The target is an ACT domain-containing protein from Aerococcaceae.

Target sequence: MKAFISVSGKDRVGILASVSTLCQQYNANILDVSQTILDDYFTMGMLVSIDQLSASFSDFQDALQTKISDMQIHVMHEDSFTAMQRI

Starting antibody Fv, numbered sequentially along each chain: VH: QVQLQQPGAELVKPGASVKLSCKASGYTFTIYEMNWVKQRPGQGLEWIGNIYPNVGLANYNERFKSKATLTVDTSSSTAYMQLSSLTSDDSAVYYCARDGKFTLTLEYWGQGTLVTVSA VL: EIVMTQAAPSVPVTPGESVSISCRSSKSLENKYGILILYWFLQRPGQSPQLLIYRATKRASGVPDRFSGSGSGTAFTLRISRVEAEDVGVYYCLQDLTNLLTFGAGTKLELK

Co-folded model of the target and the binder:
Amino acid sequence: MKAFISVSGKDRVGILASVSTLCQQYNANILDVSQTILDDYFTMGMLVSIDQLSASFSDFQDALQTKISDMQIHVMHEDSFTAMQRI
Amino acid sequence: QVQLQQPGAELVKPGASVKLSCKASGYTFTIYEMNWVKQRPGQGLEWIGNIYPNVGLANYNERFKSKATLTVDTSSSTAYMQLSSLTSDDSAVYYCARDGKFTLTLEYWGQGTLVTVSA
Amino acid sequence: EIVMTQAAPSVPVTPGESVSISCRSSKSLENKYGILILYWFLQRPGQSPQLLIYRATKRASGVPDRFSGSGSGTAFTLRISRVEAEDVGVYYCLQDLTNLLTFGAGTKLELK
């Protein structure tokens, strides 16, 4: 079971560190990371395993959105991504 | 139980440096950021900065960027703050504080170290 | 930088009464998801600060229900009903919206 985390916003120090720290706190294993800086804007996609998530998926999403409040963060559960592909 | 252990006091001379310690126990040190807060006698709280122990990355309040240096030693679960070029304005209590789970900021506090800068 | 203003440096109260402590921010503390990134702390005499309220309205674990937070946008209130002697201390608001944490100057609660 996997989730995709997308992060975008004005670039600043510590974005990856803060997201990866929350993943560790919730036992979301980081499988892959892709990031780029375009002008002043940071963009990142992160694939995580949620098989051993220590809280509900919604709690994990809320924590990311609360702790990293200066960013646009979207967390997509694998079921949502898989359902879109099969249509 | 989360505990943050700080020495009670440090007496230092003007112009010197001091390295304050914050020894953490009761949790996995590398998965929570550590913050440092200054409180001058009879005055309010000022955030100095934080550090992510897993990568050693620190962020600073601009007012403290030339004064404070944050480091960690993950093998001993200890956060450090070095204060340089000490003056009487640096005489204060310095707290370390850890964030909590689930949107809690500064949930756990050390008891603070009283730094006294005097000749 | 977001400036946090607690206009009252102290508030006297009689035990058993209710009191409100105000805090204002120079910018809205509502993030893009509608979450208010505002905290309240109590520092009792001779102690480290203690977290009371997070997300403007939610009590931290072990905090009595006579403490309640309210507000939105730039204006926030901590209400303490039926004040007890153990509530004496300095109350600070804190914002964490910008990854540059800023505290209000504090409001001292004093028993009459």

Every structure and binding effect described here is computed, not measured.

The first design changes VL Y to F at position 33 and VL I to L at position 35, which appears to impair predicted binding. In the starting design, VL Y33 rests against target Q65 and hydrogen-bonds to the backbone of target M71 and I73, while VL I35 lies on target T66. Phenylalanine lacks the hydroxyl for such bonds, but the variant has no reliable pose, so the cause is uncertain.

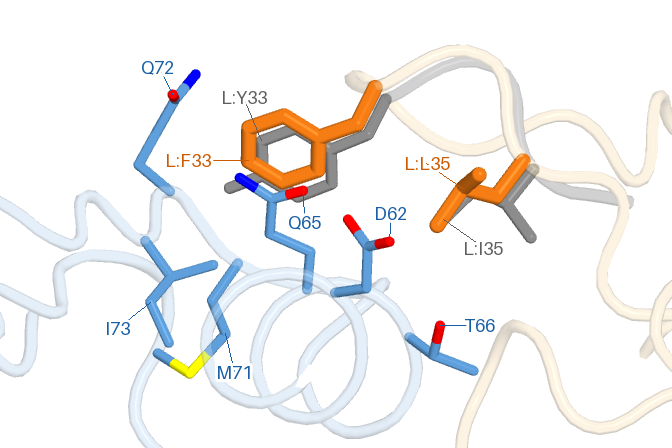
VL Y to F at 33 and I to L at 35 beside target Q65, T66, M71 and I73, with old side chains gray, new ones orange and target residues blue. Only one of the repeated predictions is pictured each time, with dashes for its possible hydrogen bonds; the discussion ignores those that don't recur across predictions.

Next come VH N to P at position 54 and VH N to T at position 59. Predicted binding strength seems lower than for the current lead, still the starting design. VH N54 only grazes target S20, T21 and Q24, and VH N59 grazes target V13. The variant cannot be placed confidently, though proline may restrict CDR-H2.

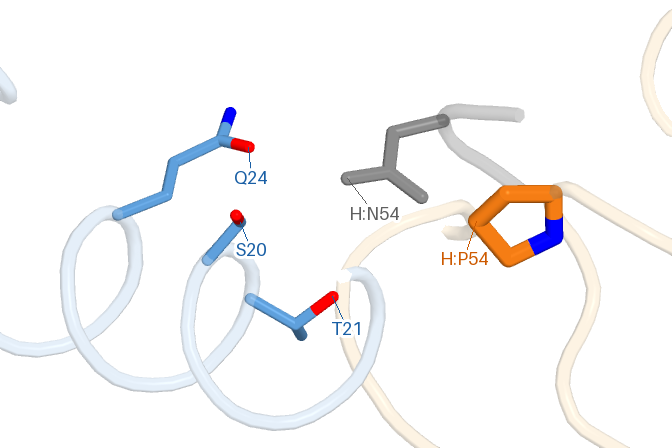
VH N to P at 54, near target S20, T21 and Q24.

Once VH Y to F at position 52 and VL I to K at position 35 are made, the binder is predicted to grip more tightly, and this becomes the current lead. VH F52 keeps the tyrosine's contacts with target A17 and S18 and adds T21. VL K35 trades target T66 for Q65 and a salt bridge with D62. Either the less polar ring or the new charge pair could be responsible.

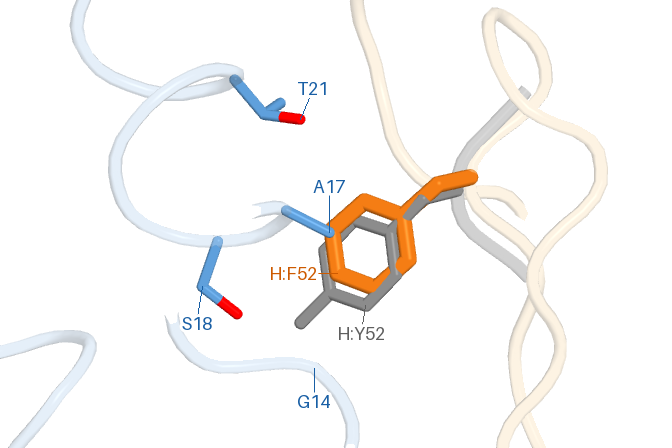
VH Y to F at 52, near target A17, S18 and T21.

Changing VH Y to G at position 32 and VH T to K at position 103 appears to impair predicted binding severely. No dependable pose emerges. Glycine removes the ring that lies on target Q25, and lysine may fit poorly where the small threonine meets target A63 and T66.

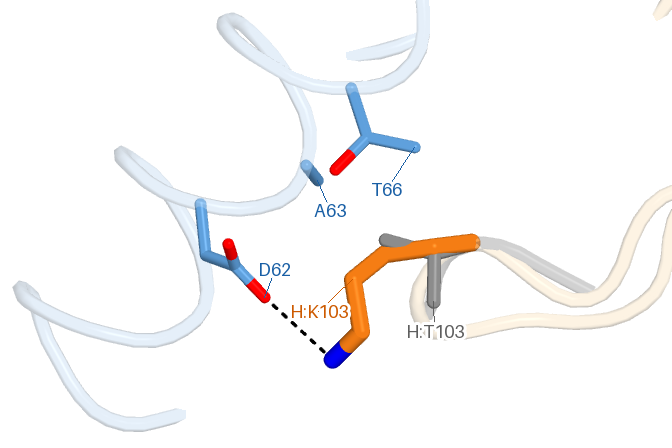
VH T to K at 103, near target D62, A63 and T66.

With VH Y to L at position 32 and VL K to T at position 32, modelled binding seems weaker than for the current lead. Both new side chains are shorter and only brush the residues their predecessors lay against, target Q25 and M71 respectively. VH I31 also loses its backbone hydrogen bond to target Q25. New contacts from CDR-H3 apparently do not compensate.

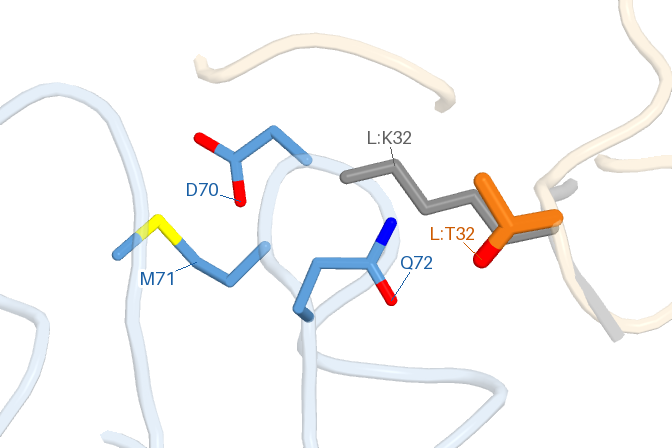
VL K to T at 32, near target D70, M71 and Q72.

After VH N to R at position 59 and VL Y to K at position 33, the predicted grip is about as tight as the current lead's, and neither change is kept. VH R59 sits more fully on target V13 but brings positive charge near target R12 and K67. VL K33 retains target Q65 and gives up I73. Gains and losses may cancel.

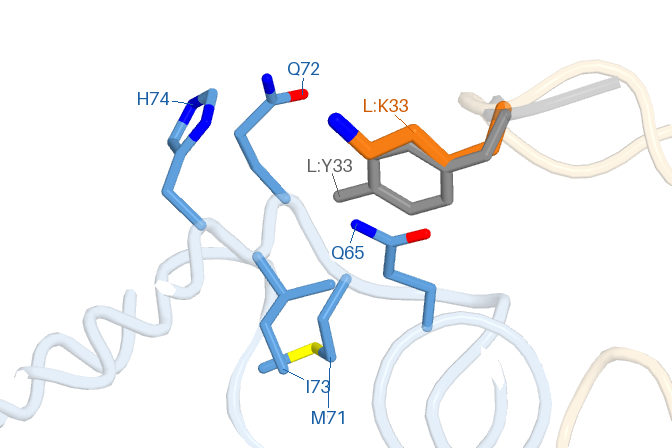
VL Y to K at 33, near target Q65, M71 and I73.

Changing VL K to R at position 35 and VL I to M at position 37 appears to weaken predicted binding. Arginine keeps the charge that pairs with target D62 but changes its shape, and methionine lengthens a side chain that skims target T66 and S69. Without a trustworthy pose, neither can be singled out.

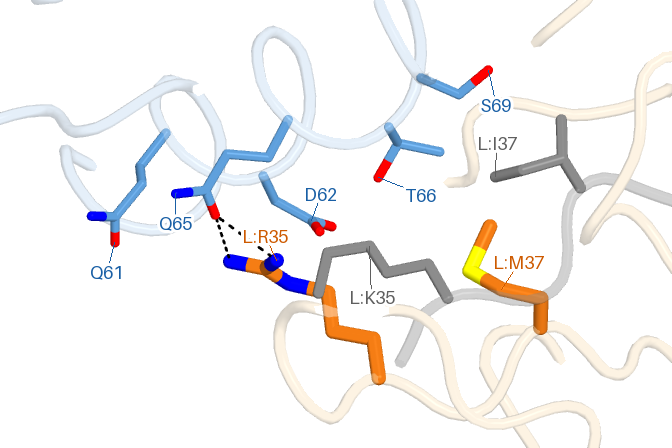
VL K to R at 35 and I to M at 37, near target D62, T66 and S69.

For VH E to D at position 33 with VL N to V at position 99, computed binding strength seems lower than for the current lead. The pose is unresolved. The shorter aspartate may struggle to keep the salt bridge with target K67, while valine puts a nonpolar group where asparagine lightly touches target R12 and D70.

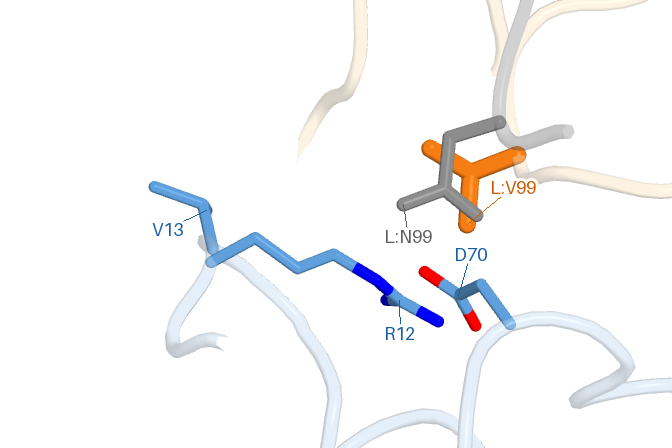
VL N to V at 99, laid onto the earlier design's pose near target R12, V13 and D70.

Once VH N to D at position 54 and VH L to Q at position 104 are made, the binder is expected to grip far more tightly, and this design becomes the current lead. VH D54 hydrogen-bonds to target Q24, as the asparagine did, and neither residue at VH 104 holds a steady contact. Elsewhere, VH K101 gains a hydrogen bond to target S54, and VL Y33 one to the backbone of target M71. The direct contacts do not explain so large a gain, which may come from loop positioning.

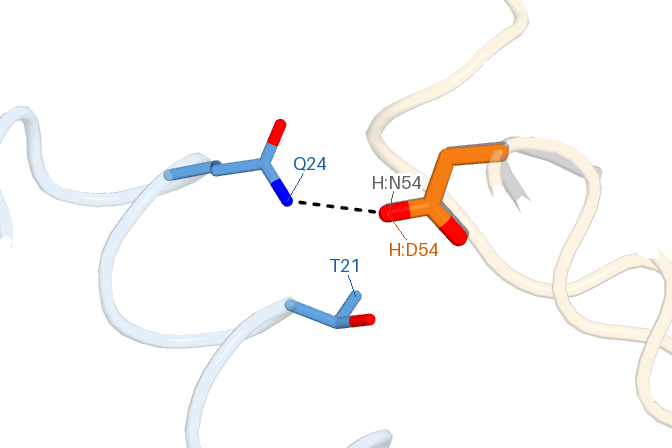
VH N to D at 54, near target T21 and Q24.

Changing VH Y to H at position 32 and VL Y to L at position 33 appears to impair predicted binding greatly. No convincing pose is found. Histidine offers target Q25 a smaller ring, and leucine cannot make the tyrosine's side-chain hydrogen bonds to the backbone of target M71 and I73. This design alone cannot apportion the loss.

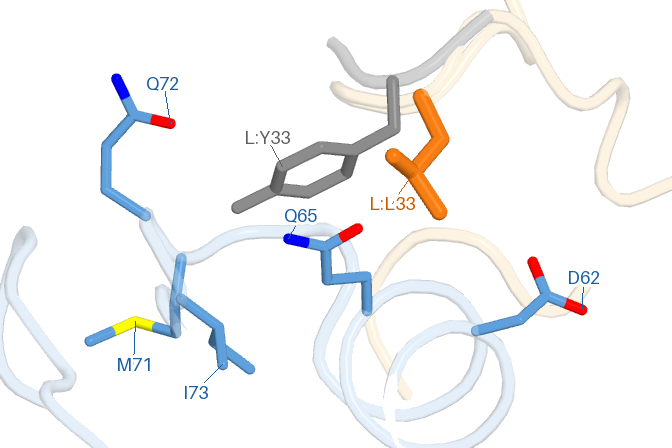
VL Y to L at 33, near target Q65, M71 and I73.

With VH D to R at position 54 and VL K to Y at position 35, predicted binding seems weaker than for the current lead. VH R54 touches target Q24 without the hydrogen bond. VL Y35 hydrogen-bonds to target D62, but that residue's salt bridges with VL K35 and VL R55 are both gone, which plausibly contributes.

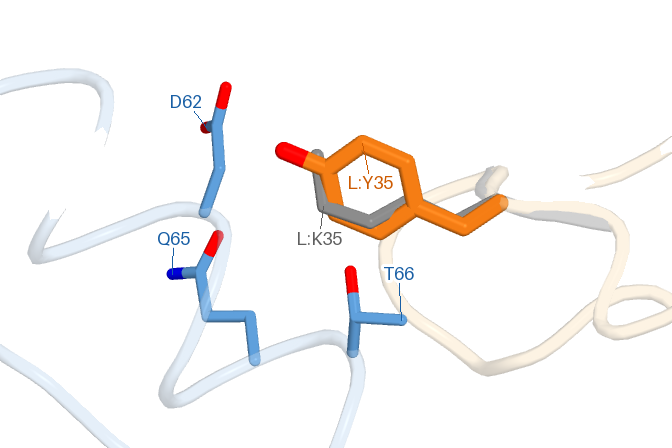
VL K to Y at 35, near target D62, Q65 and T66.

After VH Y to G at position 32 and VL I to G at position 37, the modelled grip is far looser than the current lead's. The glycines give up the packing on target Q25 and T66 respectively. VH I31 and VH K101 also lose their hydrogen bonds to target Q25, suggesting that the removed side chains help seat their neighbours.

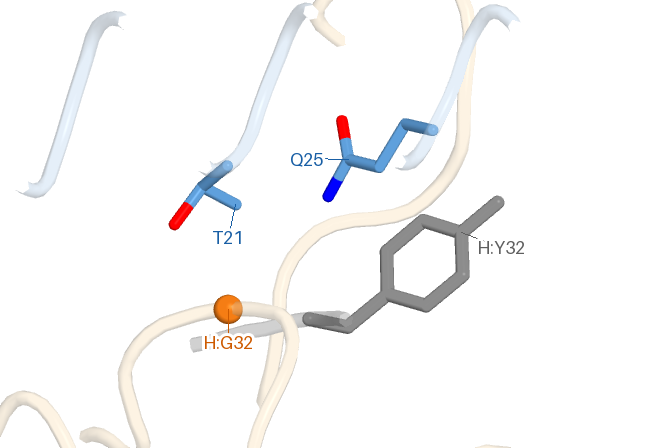
VH Y to G at 32, near target T21 and Q25.

Changing VL N to G at position 31 and VL I to V at position 37 appears to have little effect on predicted binding, and the current lead stays. Glycine loses the hydrogen bonds to target Q65 and S69, and valine only skims target T66. VL K32 gains a backbone hydrogen bond to target S69 and contact with Q72, perhaps offsetting these losses and others in CDR-H3.

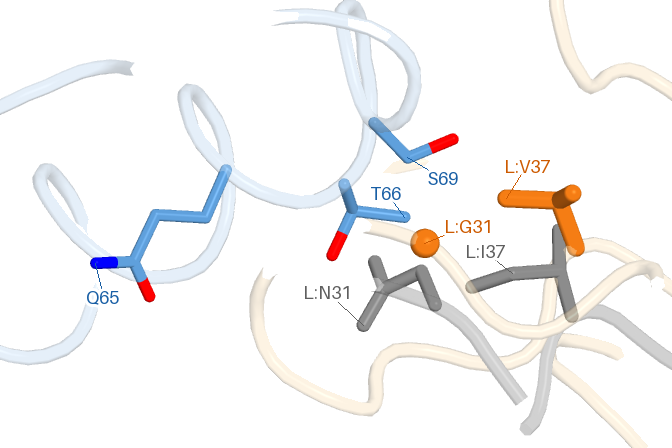
VL N to G at 31 and I to V at 37, near target Q65, T66 and S69.

For VL K to L at position 35 with VL N to G at position 99, predicted binding strength seems lower than for the current lead. Leucine still lies on target Q65 and T66 but cannot form the salt bridge with D62. Glycine drops only faint contacts with target R12, K67 and D70, so the missing charge is the likelier cause.

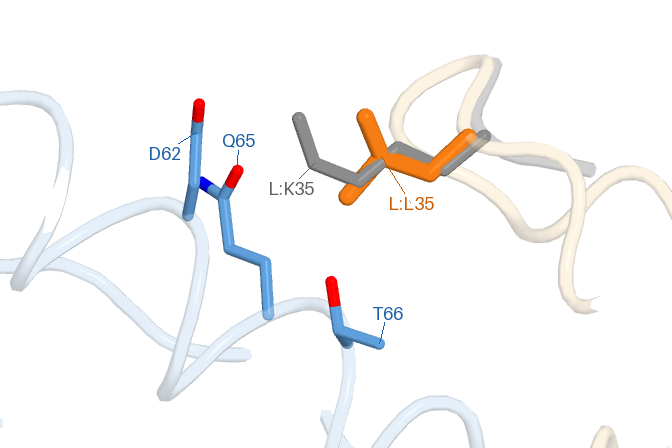
VL K to L at 35, near target D62, Q65 and T66.

Once VH T to V at position 103 and VL I to Y at position 37 are made, the binder is predicted to hold far more loosely. Both original residues lie against target T66. Valine removes a hydroxyl and tyrosine adds bulk that may crowd this helix, but there is no reliable pose to confirm either explanation.

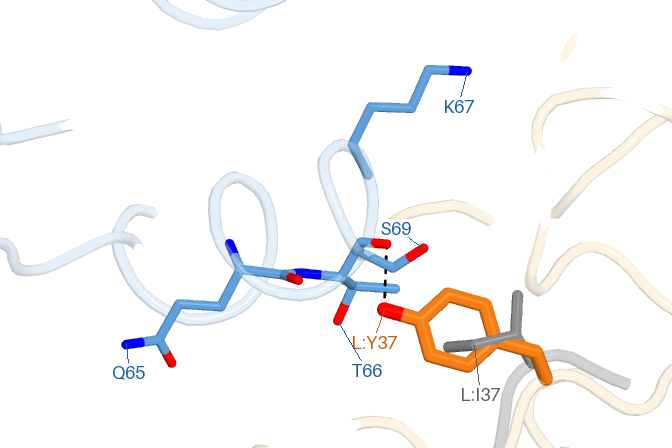
VL I to Y at 37, near target Q65, T66, K67 and S69.

Changing VL Y to L at position 33 and VL Y to F at position 39 appears to improve predicted binding, making this the current lead. VL L33 stays on target Q65 without the tyrosine's hydrogen bonds, and VL F39 loses a faint contact with target T66. The gain may come from CDR-H3, where VH K101 takes over target Y26 from VH F102 and VH Q104 reaches target L22. Since VL L33 is tolerated here, its earlier poor showing points toward the accompanying VH H32.

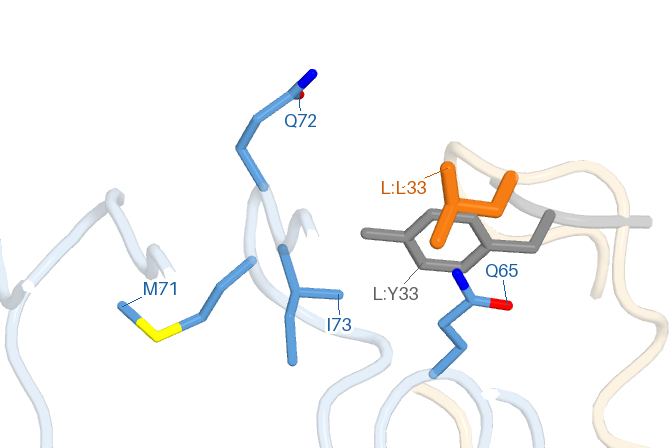
VL Y to L at 33, near target Q65, M71 and I73.

This design is the best overall, predicted to bind far better than the start and with a confidently modelled interface. It carries VH F52, D54 and Q104 and VL L33, K35 and F39.

Final sequence: VH: QVQLQQPGAELVKPGASVKLSCKASGYTFTIYEMNWVKQRPGQGLEWIGNIFPDVGLANYNERFKSKATLTVDTSSSTAYMQLSSLTSDDSAVYYCARDGKFTQTLEYWGQGTLVTVSA VL: EIVMTQAAPSVPVTPGESVSISCRSSKSLENKLGKLILFWFLQRPGQSPQLLIYRATKRASGVPDRFSGSGSGTAFTLRISRVEAEDVGVYYCLQDLTNLLTFGAGTKLELK

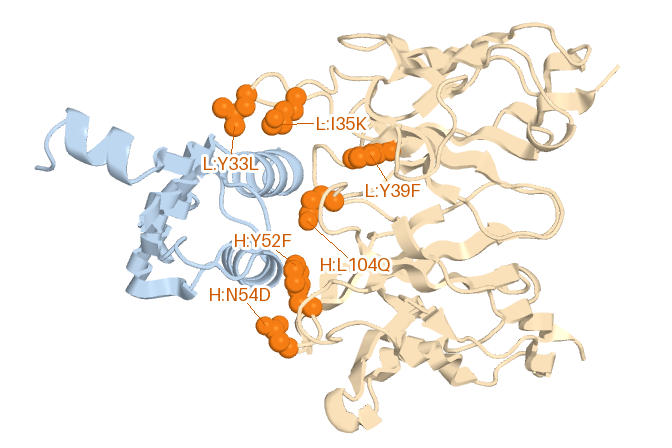
The final complex, with the target pale blue, the binder pale orange and side chains that differ from the start as orange spheres.

The predictions favor a binder that spans two target helices and complements their charges. Acidic VH E33 and D99 pair with target K67, while basic VL K35 and R55 pair with target D62. Along the other helix, they favor aromatic rings at VH 52, over target A17, S18 and T21, and at VH 32, where tyrosine lies on target Q25. A short hydrogen-bond acceptor at VH 54 suits target Q24. In the final model, VH Q104 sits between the helices and hydrogen-bonds to target Q25, and VH K101 bonds to target Q25, Y26 and S54.

Because every change comes paired with another, individual preferences remain inferences. The predictions argue against replacing VH Y32, VH T103 or VL K35, shortening VH E33, placing proline or arginine at VH 54, and straying far from a medium, branched side chain at VL 37. The hydrogen bonds of VL N31 and VL Y33, by contrast, appear dispensable when other contacts make up for them.